# A nanobody against CutA, substitution by substitution

Let's begin with the surface our nanobody covers on CutA, a bacterial cation tolerance protein. It takes in charged helical faces, strands that carry an exposed tyrosine, and loops that offer a tryptophan and a stretch of accessible backbone. The structures and binding effects we discuss all come from modelling, and none is an experimental result.

Here is the target: MQKQPIWVLVNCNSDEEGEKIGRTVLKKHLGGCFDIFPRKLTEYFWPPKSGKIEKAGGCLLIIETLLDKYKEVTKEAKHFHSDQLPFIGYIQIHGVSNQYLKWLQGELK

And here is the starting nanobody: QVQLVESGGGLVQPGGSLRLSCAASGSLSDFKNVGWYRQAPGKQRELVAHITIYGRTGYADSVKGRFTISRDNAKNTVYLQMNSLKPEDTAVYYCNEVVLGPGGHPDYSYGDDLSWGQGTQVTVSS

In silico complex, binder last:
Amino acid sequence: MQKQPIWVLVNCNSDEEGEKIGRTVLKKHLGGCFDIFPRKLTEYFWPPKSGKIEKAGGCLLIIETLLDKYKEVTKEAKHFHSDQLPFIGYIQIHGVSNQYLKWLQGELK
Amino acid sequence: QVQLVESGGGLVQPGGSLRLSCAASGSLSDFKNVGWYRQAPGKQRELVAHITIYGRTGYADSVKGRFTISRDNAKNTVYLQMNSLKPEDTAVYYCNEVVLGPGGHPDYSYGDDLSWGQGTQVTVSS
């Protein structure tokens, strides 16, 4: 039975935050890998419906996992995130090698 | 219940320095983010600095470069080092938790739901 690989994406306010979330996810075997990428520039609408644009920074945390772990990953990310309403989402990875998928399934609980 | 108690205010001449302390009665880690607010006579309370549990800081434009917030979890204390003080810094200073919205920016919609301590008076005058 084929499991659906995904990348979970979390916008973090600092490298330390991304590292804590990523390491927690790995420690609990909810993901097989995490990477942190610096966010060079982020602009977004804030406060709500104000028309104002704010700037932000930090990192993008990417966690490689399976779709059936997404809810648990989100719970951990939200718990350790400094924002009340952080961006957490996922993209589906339509294909990986069978060897990669077997490895990933074997690391998850 | 954990309370935050401010201290360290006083009278200082322009250009002087003060360090404020915000001591938690229990574990400071019960708060994700902590900040310093101030309220001058006749003005609304404003957030001047905040720090997350991971040490990331943010400052109001009016205090950038002059104020430094820091966090010592072992001592359950948040500090505000205020340098190059100006008469317009005169206010009662309060510490409290800070709710961050998306992108790590303060969400001021929670201000009315916070409980405030007595604060500590800072007066900058000749």

Numbering runs sequentially along each chain, without an antibody scheme. Substitutions are always in the binder, and we compare each variant with the parent sequence, the best design up to that point.

## N33L

We start in CDR1, where Asn33 hydrogen-bonds to the backbone of the target's Ser82. With leucine there, the variant is a much poorer predicted binder, and no reliable pose emerges. Leucine is similar in size but has no polar group, so the missing hydrogen bond is a likely cause.

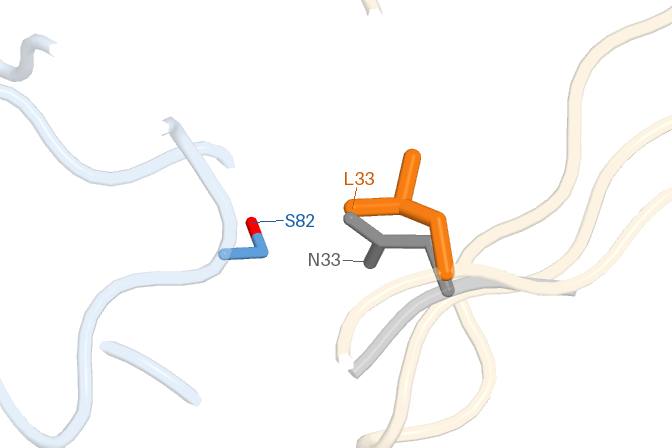
N33L near target Ser82, overlaid on the parent's pose, with the old side chain gray, the new one orange and target residues blue. Throughout, dashed lines are the polar contacts of just the one model drawn; the discussion ignores those that don't recur across predictions.

## G101P + G103F

In CDR3, Gly101 grazes the target's Trp46 and Asp83, while the backbone of Gly103 bonds to Asp83. The predicted effect of replacing both is negative. The binder's placement becomes uncertain; proline may restrict the loop, but we cannot separate its effect from phenylalanine's.

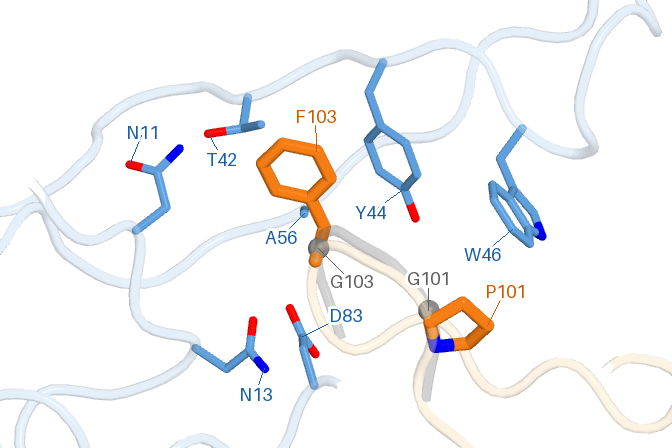
G101P + G103F with target Tyr44, Trp46 and Asp83.

## Y54F

Tyr54, in CDR2, lies against the target's Glu16, Glu17 and Lys20 and hydrogen-bonds to the backbone of Phe80. Phenylalanine gives a much poorer predicted binder, without a dependable pose. Notice that only the hydroxyl is gone, which suggests that its bond anchors the ring.

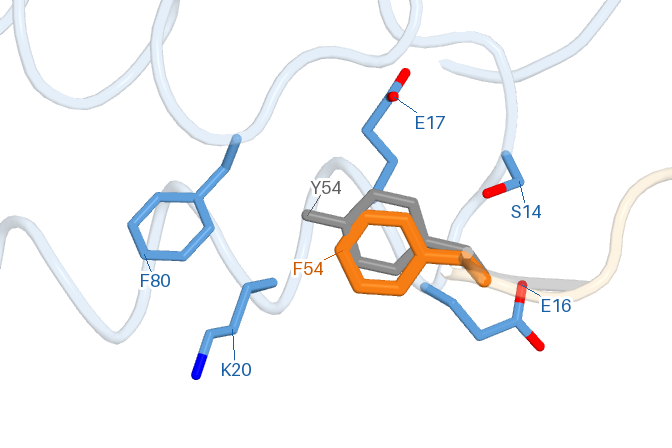
Y54F beside target Glu16, Glu17, Lys20 and Phe80.

## N33Q + Y110E

This variant changes Asn33, the partner of the target's Ser82 backbone, and Tyr110 in CDR3, which only brushes target Gln84. The predicted effect is negative, and the pose is unresolved. Glutamine's amide may reach too far, although the new glutamate could also be responsible.

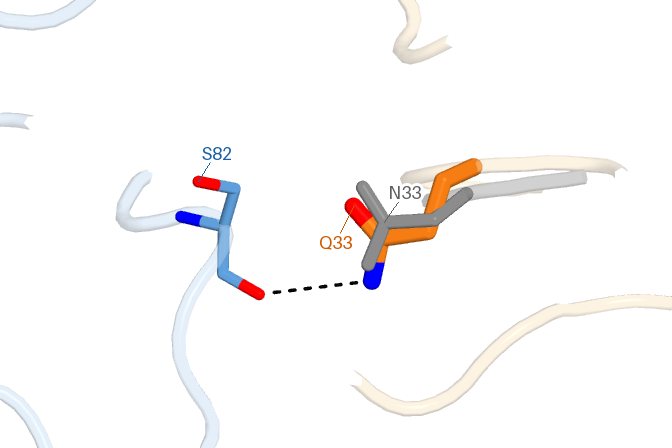
N33Q near target Ser82.

## T52N

Thr52 in CDR2 rests against the target's Ser82. With asparagine, predicted binding is essentially unchanged. The new amide keeps the contact and adds a hydrogen bond to Ser82, perhaps just repaying the cost of shedding water. We keep threonine.

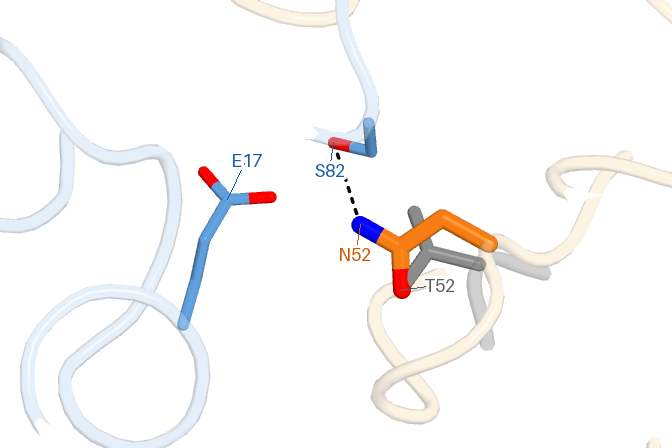
T52N with target Glu17 and Ser82.

## V99D + L100R

In CDR3, Val99 touches the target's Gln84, and Leu100 touches Ser82 while pairing its backbone with that of Gln84. Making both charged has a strongly negative predicted effect. No convincing pose remains, possibly because charges are costly to bury here, though either substitution could dominate.

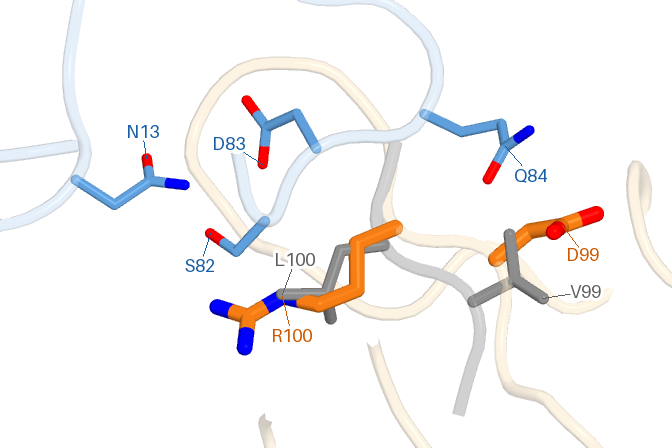
V99D + L100R with target Ser82, Asp83 and Gln84.

## P102N

Pro102 sits against the target's Tyr44 and Trp46, with its backbone bonded to Tyr44. The asparagine variant is a better predicted binder and becomes the parent sequence.

Asn102 keeps those contacts and adds a hydrogen bond to the backbone of target Leu85. Next door, the binder's Gly101 now pairs with the backbone of Gln84 and Leu85, although its His105 loses a bond to Tyr44. Removing the proline ring plausibly lets CDR3 settle along the target loop.

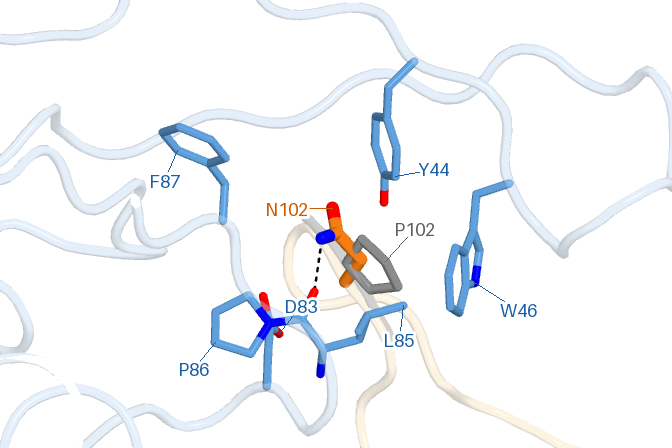
P102N among target Tyr44, Trp46 and Leu85.

## Y54I + G103N

Now we change Tyr54, with its helix contacts and bond to target Phe80, together with Gly103, whose backbone bonds to target Asp83. The result is a much poorer predicted binder.

Ile54 still touches the helix but cannot make the hydrogen bond. Asn103 reaches the target's Arg39, Tyr44 and Ala56. The binder's Arg56 trades Asn13 for Ser14 and a salt bridge with Glu16, and its Lys32 loses a bond to His79. These new contacts apparently cannot offset the losses, and Y54F points to the hydroxyl as an important one.

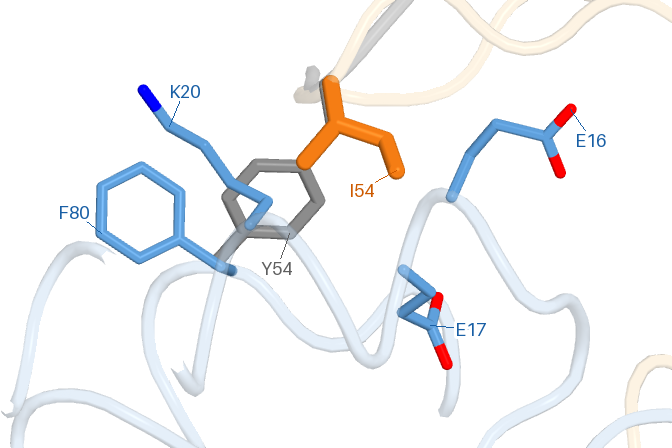
Y54I with target Glu16, Glu17, Lys20 and Phe80, the old binder overlaid on the new pose.

## R56K + H105K

Arg56 in CDR2 contacts the target's Asn13 and bonds to its backbone. His105 in CDR3 touches target Tyr44 and Glu54 and bonds to the backbone of Lys55. The predicted effect of two lysines is positive, so we carry both forward.

Lys56 only skims the target. Lys105 keeps the Glu54 and Lys55 contacts and swaps Tyr44 for Trp46, to which the backbone of the binder's Pro106 now bonds. A flexible cation may suit a site between a tryptophan and a glutamate, but neither lysine is tested alone.

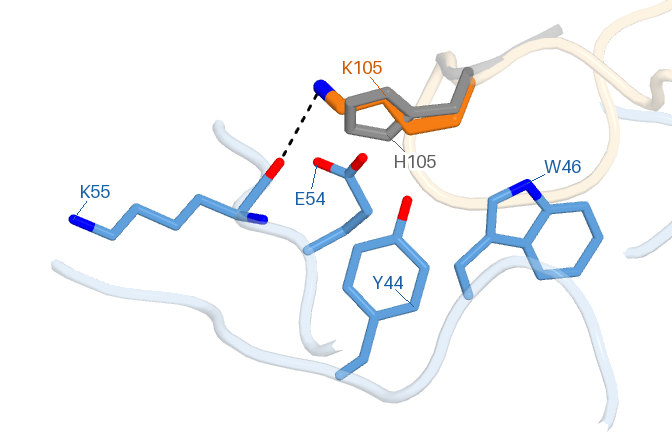
H105K with target Tyr44, Trp46, Glu54 and Lys55.

## G103Y

Gly103 meets the target's Asp83 through backbone alone. With tyrosine, the predicted effect is neutral, and glycine stays. The ring reaches target Asn11, Arg39, Thr42, Tyr44 and Ala56, hydrogen-bonding to Asn11. However, the bonds from binder Asn102 to Leu85 and from Pro106 to Trp46 disappear. There is room here, but gains and losses seem to cancel.

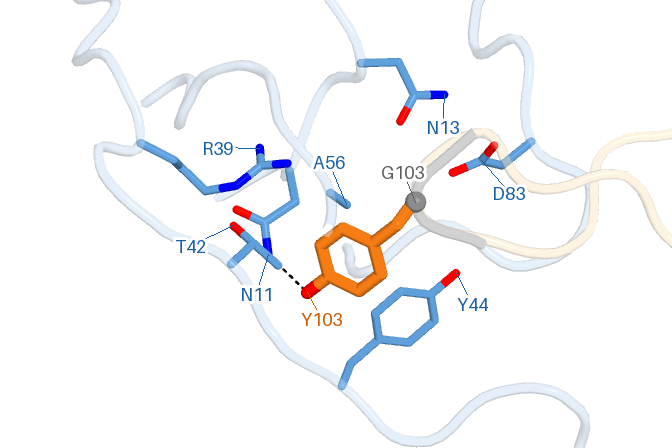
G103Y with target Asn11, Arg39, Thr42, Tyr44 and Ala56.

## Y54N + K105E

Tyr54 links the target's helix to Phe80, and Lys105 lies against target Trp46 and Glu54. Replacing them yields a much poorer predicted binder with no trustworthy pose. Asparagine is probably too short to stand in for tyrosine, and Glu54 may repel the new glutamate. Either could suffice.

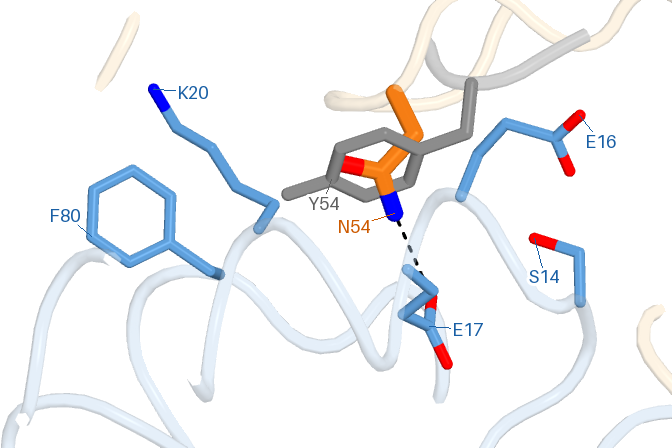
Y54N near target Glu16, Glu17, Lys20 and Phe80.

## T52D + I53M

Back in CDR2, Thr52 touches the target's Ser82, while Ile53 has no lasting target contact. Here the predicted effect is positive, and the pair enters the parent sequence.

Met53 reaches target Phe80 and Ser82, and the binder's Lys56 settles against Asn13. Asp52 keeps the Ser82 contact but lies near target Glu17, a like charge. Methionine's added packing is a plausible explanation, though the variant does not isolate it.

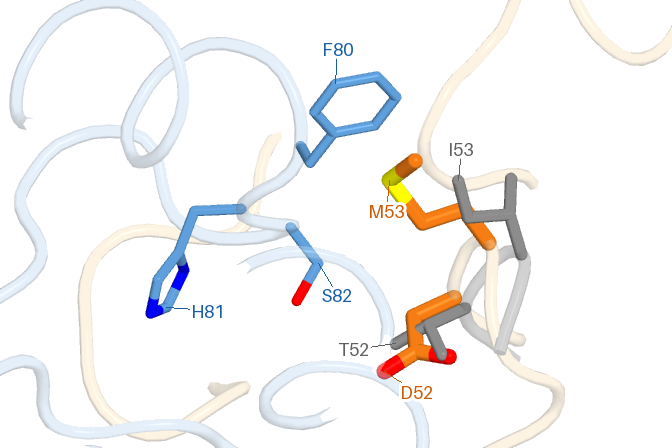
T52D + I53M with target Phe80, His81 and Ser82.

## N102S + G103V

Asn102 engages the target's Tyr44, Trp46 and Leu85, and Gly103 bonds to Asp83. This variant is a poorer predicted binder. Ser102 retains Trp46 and Leu85 but loses Tyr44, while Val103 keeps the Asp83 bond and leans on Tyr44 and Ala56. Valine's contacts may be a poor exchange for those lost at 102.

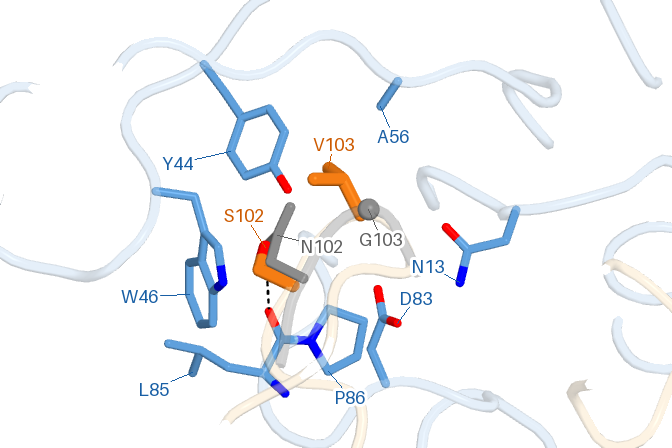
N102S + G103V with target Tyr44, Trp46, Ala56, Asp83 and Leu85.

## D107E

Asp107 in CDR3 lies against the target's Trp46. Lengthening it leaves predicted binding about the same, so aspartate stays. Glu107 hardly reaches Trp46, and the binder's Met53 loses touch with Ser82, suggesting that neither contact is decisive.

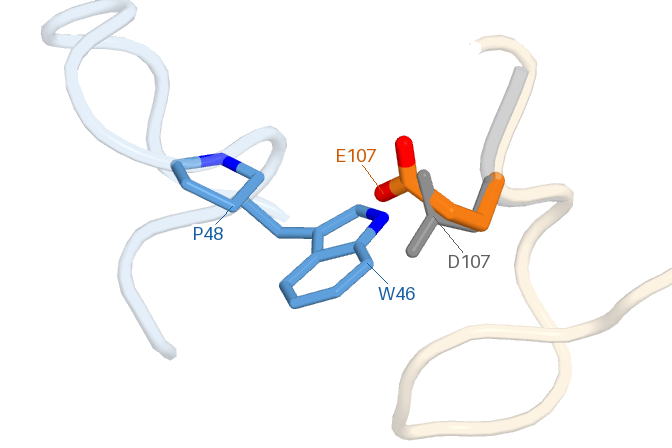
D107E beside target Trp46 and Pro48.

## G103P + G111L

Gly103 supplies its backbone bond to target Asp83, while Gly111 makes no steady contact. The predicted effect is negative. Pro103 touches target Tyr44 and Ala56 but, lacking an amide hydrogen, gives up the Asp83 bond. The binder's Gly101 also loses its pairing with Gln84 and Leu85. Proline probably disturbs the loop, though Leu111, still clear of the target, could contribute.

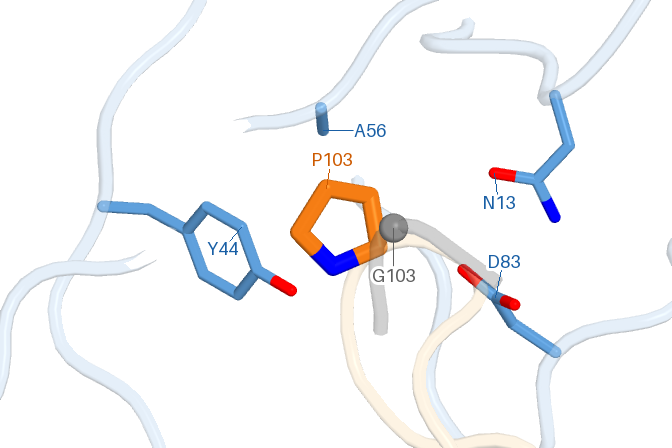
G103P with target Tyr44, Ala56 and Asp83.

## N33M + N102K

Asn33 bonds to the backbone of target Ser82, and Asn102 meets Tyr44, Trp46 and Leu85. With both replaced, we get a much poorer predicted binder. Lys102 preserves the contacts at its position, but Met33 makes no steady ones. The binder's Asp52 and Met53 also leave Ser82, and its Lys56 leaves Asn13. Together with N33L, this makes position 33 the likelier cause.

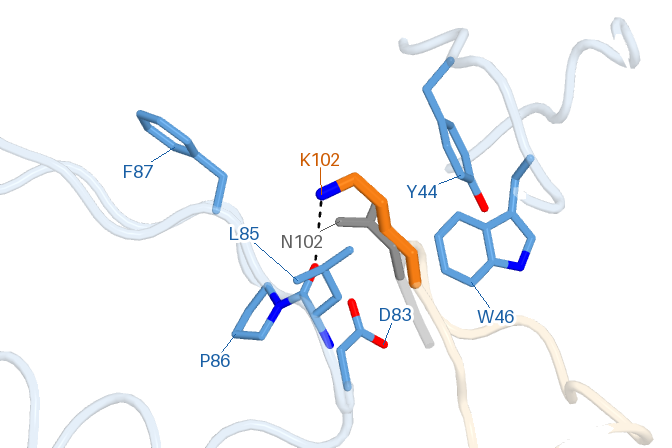
N102K among target Tyr44, Trp46 and Leu85.

## What this surface asks of a binder

Our best design carries T52D + I53M + R56K + P102N + H105K. It is a much better predicted binder than the start, with moderate confidence in the modelled interface.

Its sequence is: QVQLVESGGGLVQPGGSLRLSCAASGSLSDFKNVGWYRQAPGKQRELVAHIDMYGKTGYADSVKGRFTISRDNAKNTVYLQMNSLKPEDTAVYYCNEVVLGNGGKPDYSYGDDLSWGQGTQVTVSS

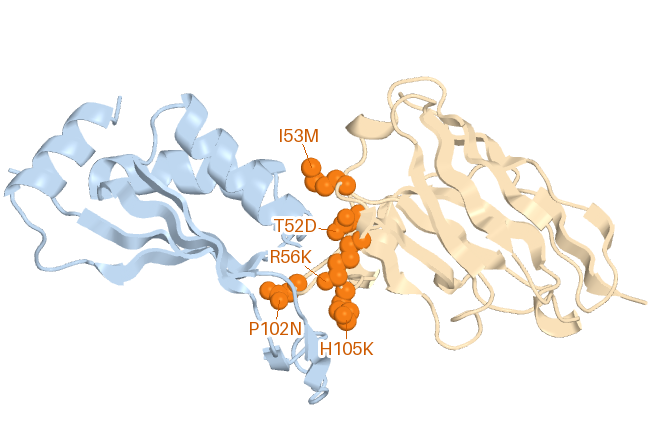
The final complex, with the target pale blue, the binder pale orange and the substituted side chains as orange spheres.

The predictions favor hydrogen bonds to the target's exposed backbone from Lys78 to Leu85. On the binder, that means asparagine at 33 and tyrosine, with its hydroxyl, at 54. Lys32 also bonds to this stretch, though it is never varied.

In CDR3, they favor uncharged residues at 99 and 100, glycine at 101, and asparagine over proline at 102, beside the target's Tyr44 and Trp46. Glycine suffices at 103, where tyrosine is tolerated. Lysine at 105 and methionine at 53 appear useful, but each is supported only as part of a pair.

The models argue against hydrophobic replacements at 33, losing tyrosine at 54 and, less certainly, proline at 101 or 103 and an acid at 105. Above all, they favor added contacts that leave the binder's hold on the target backbone intact.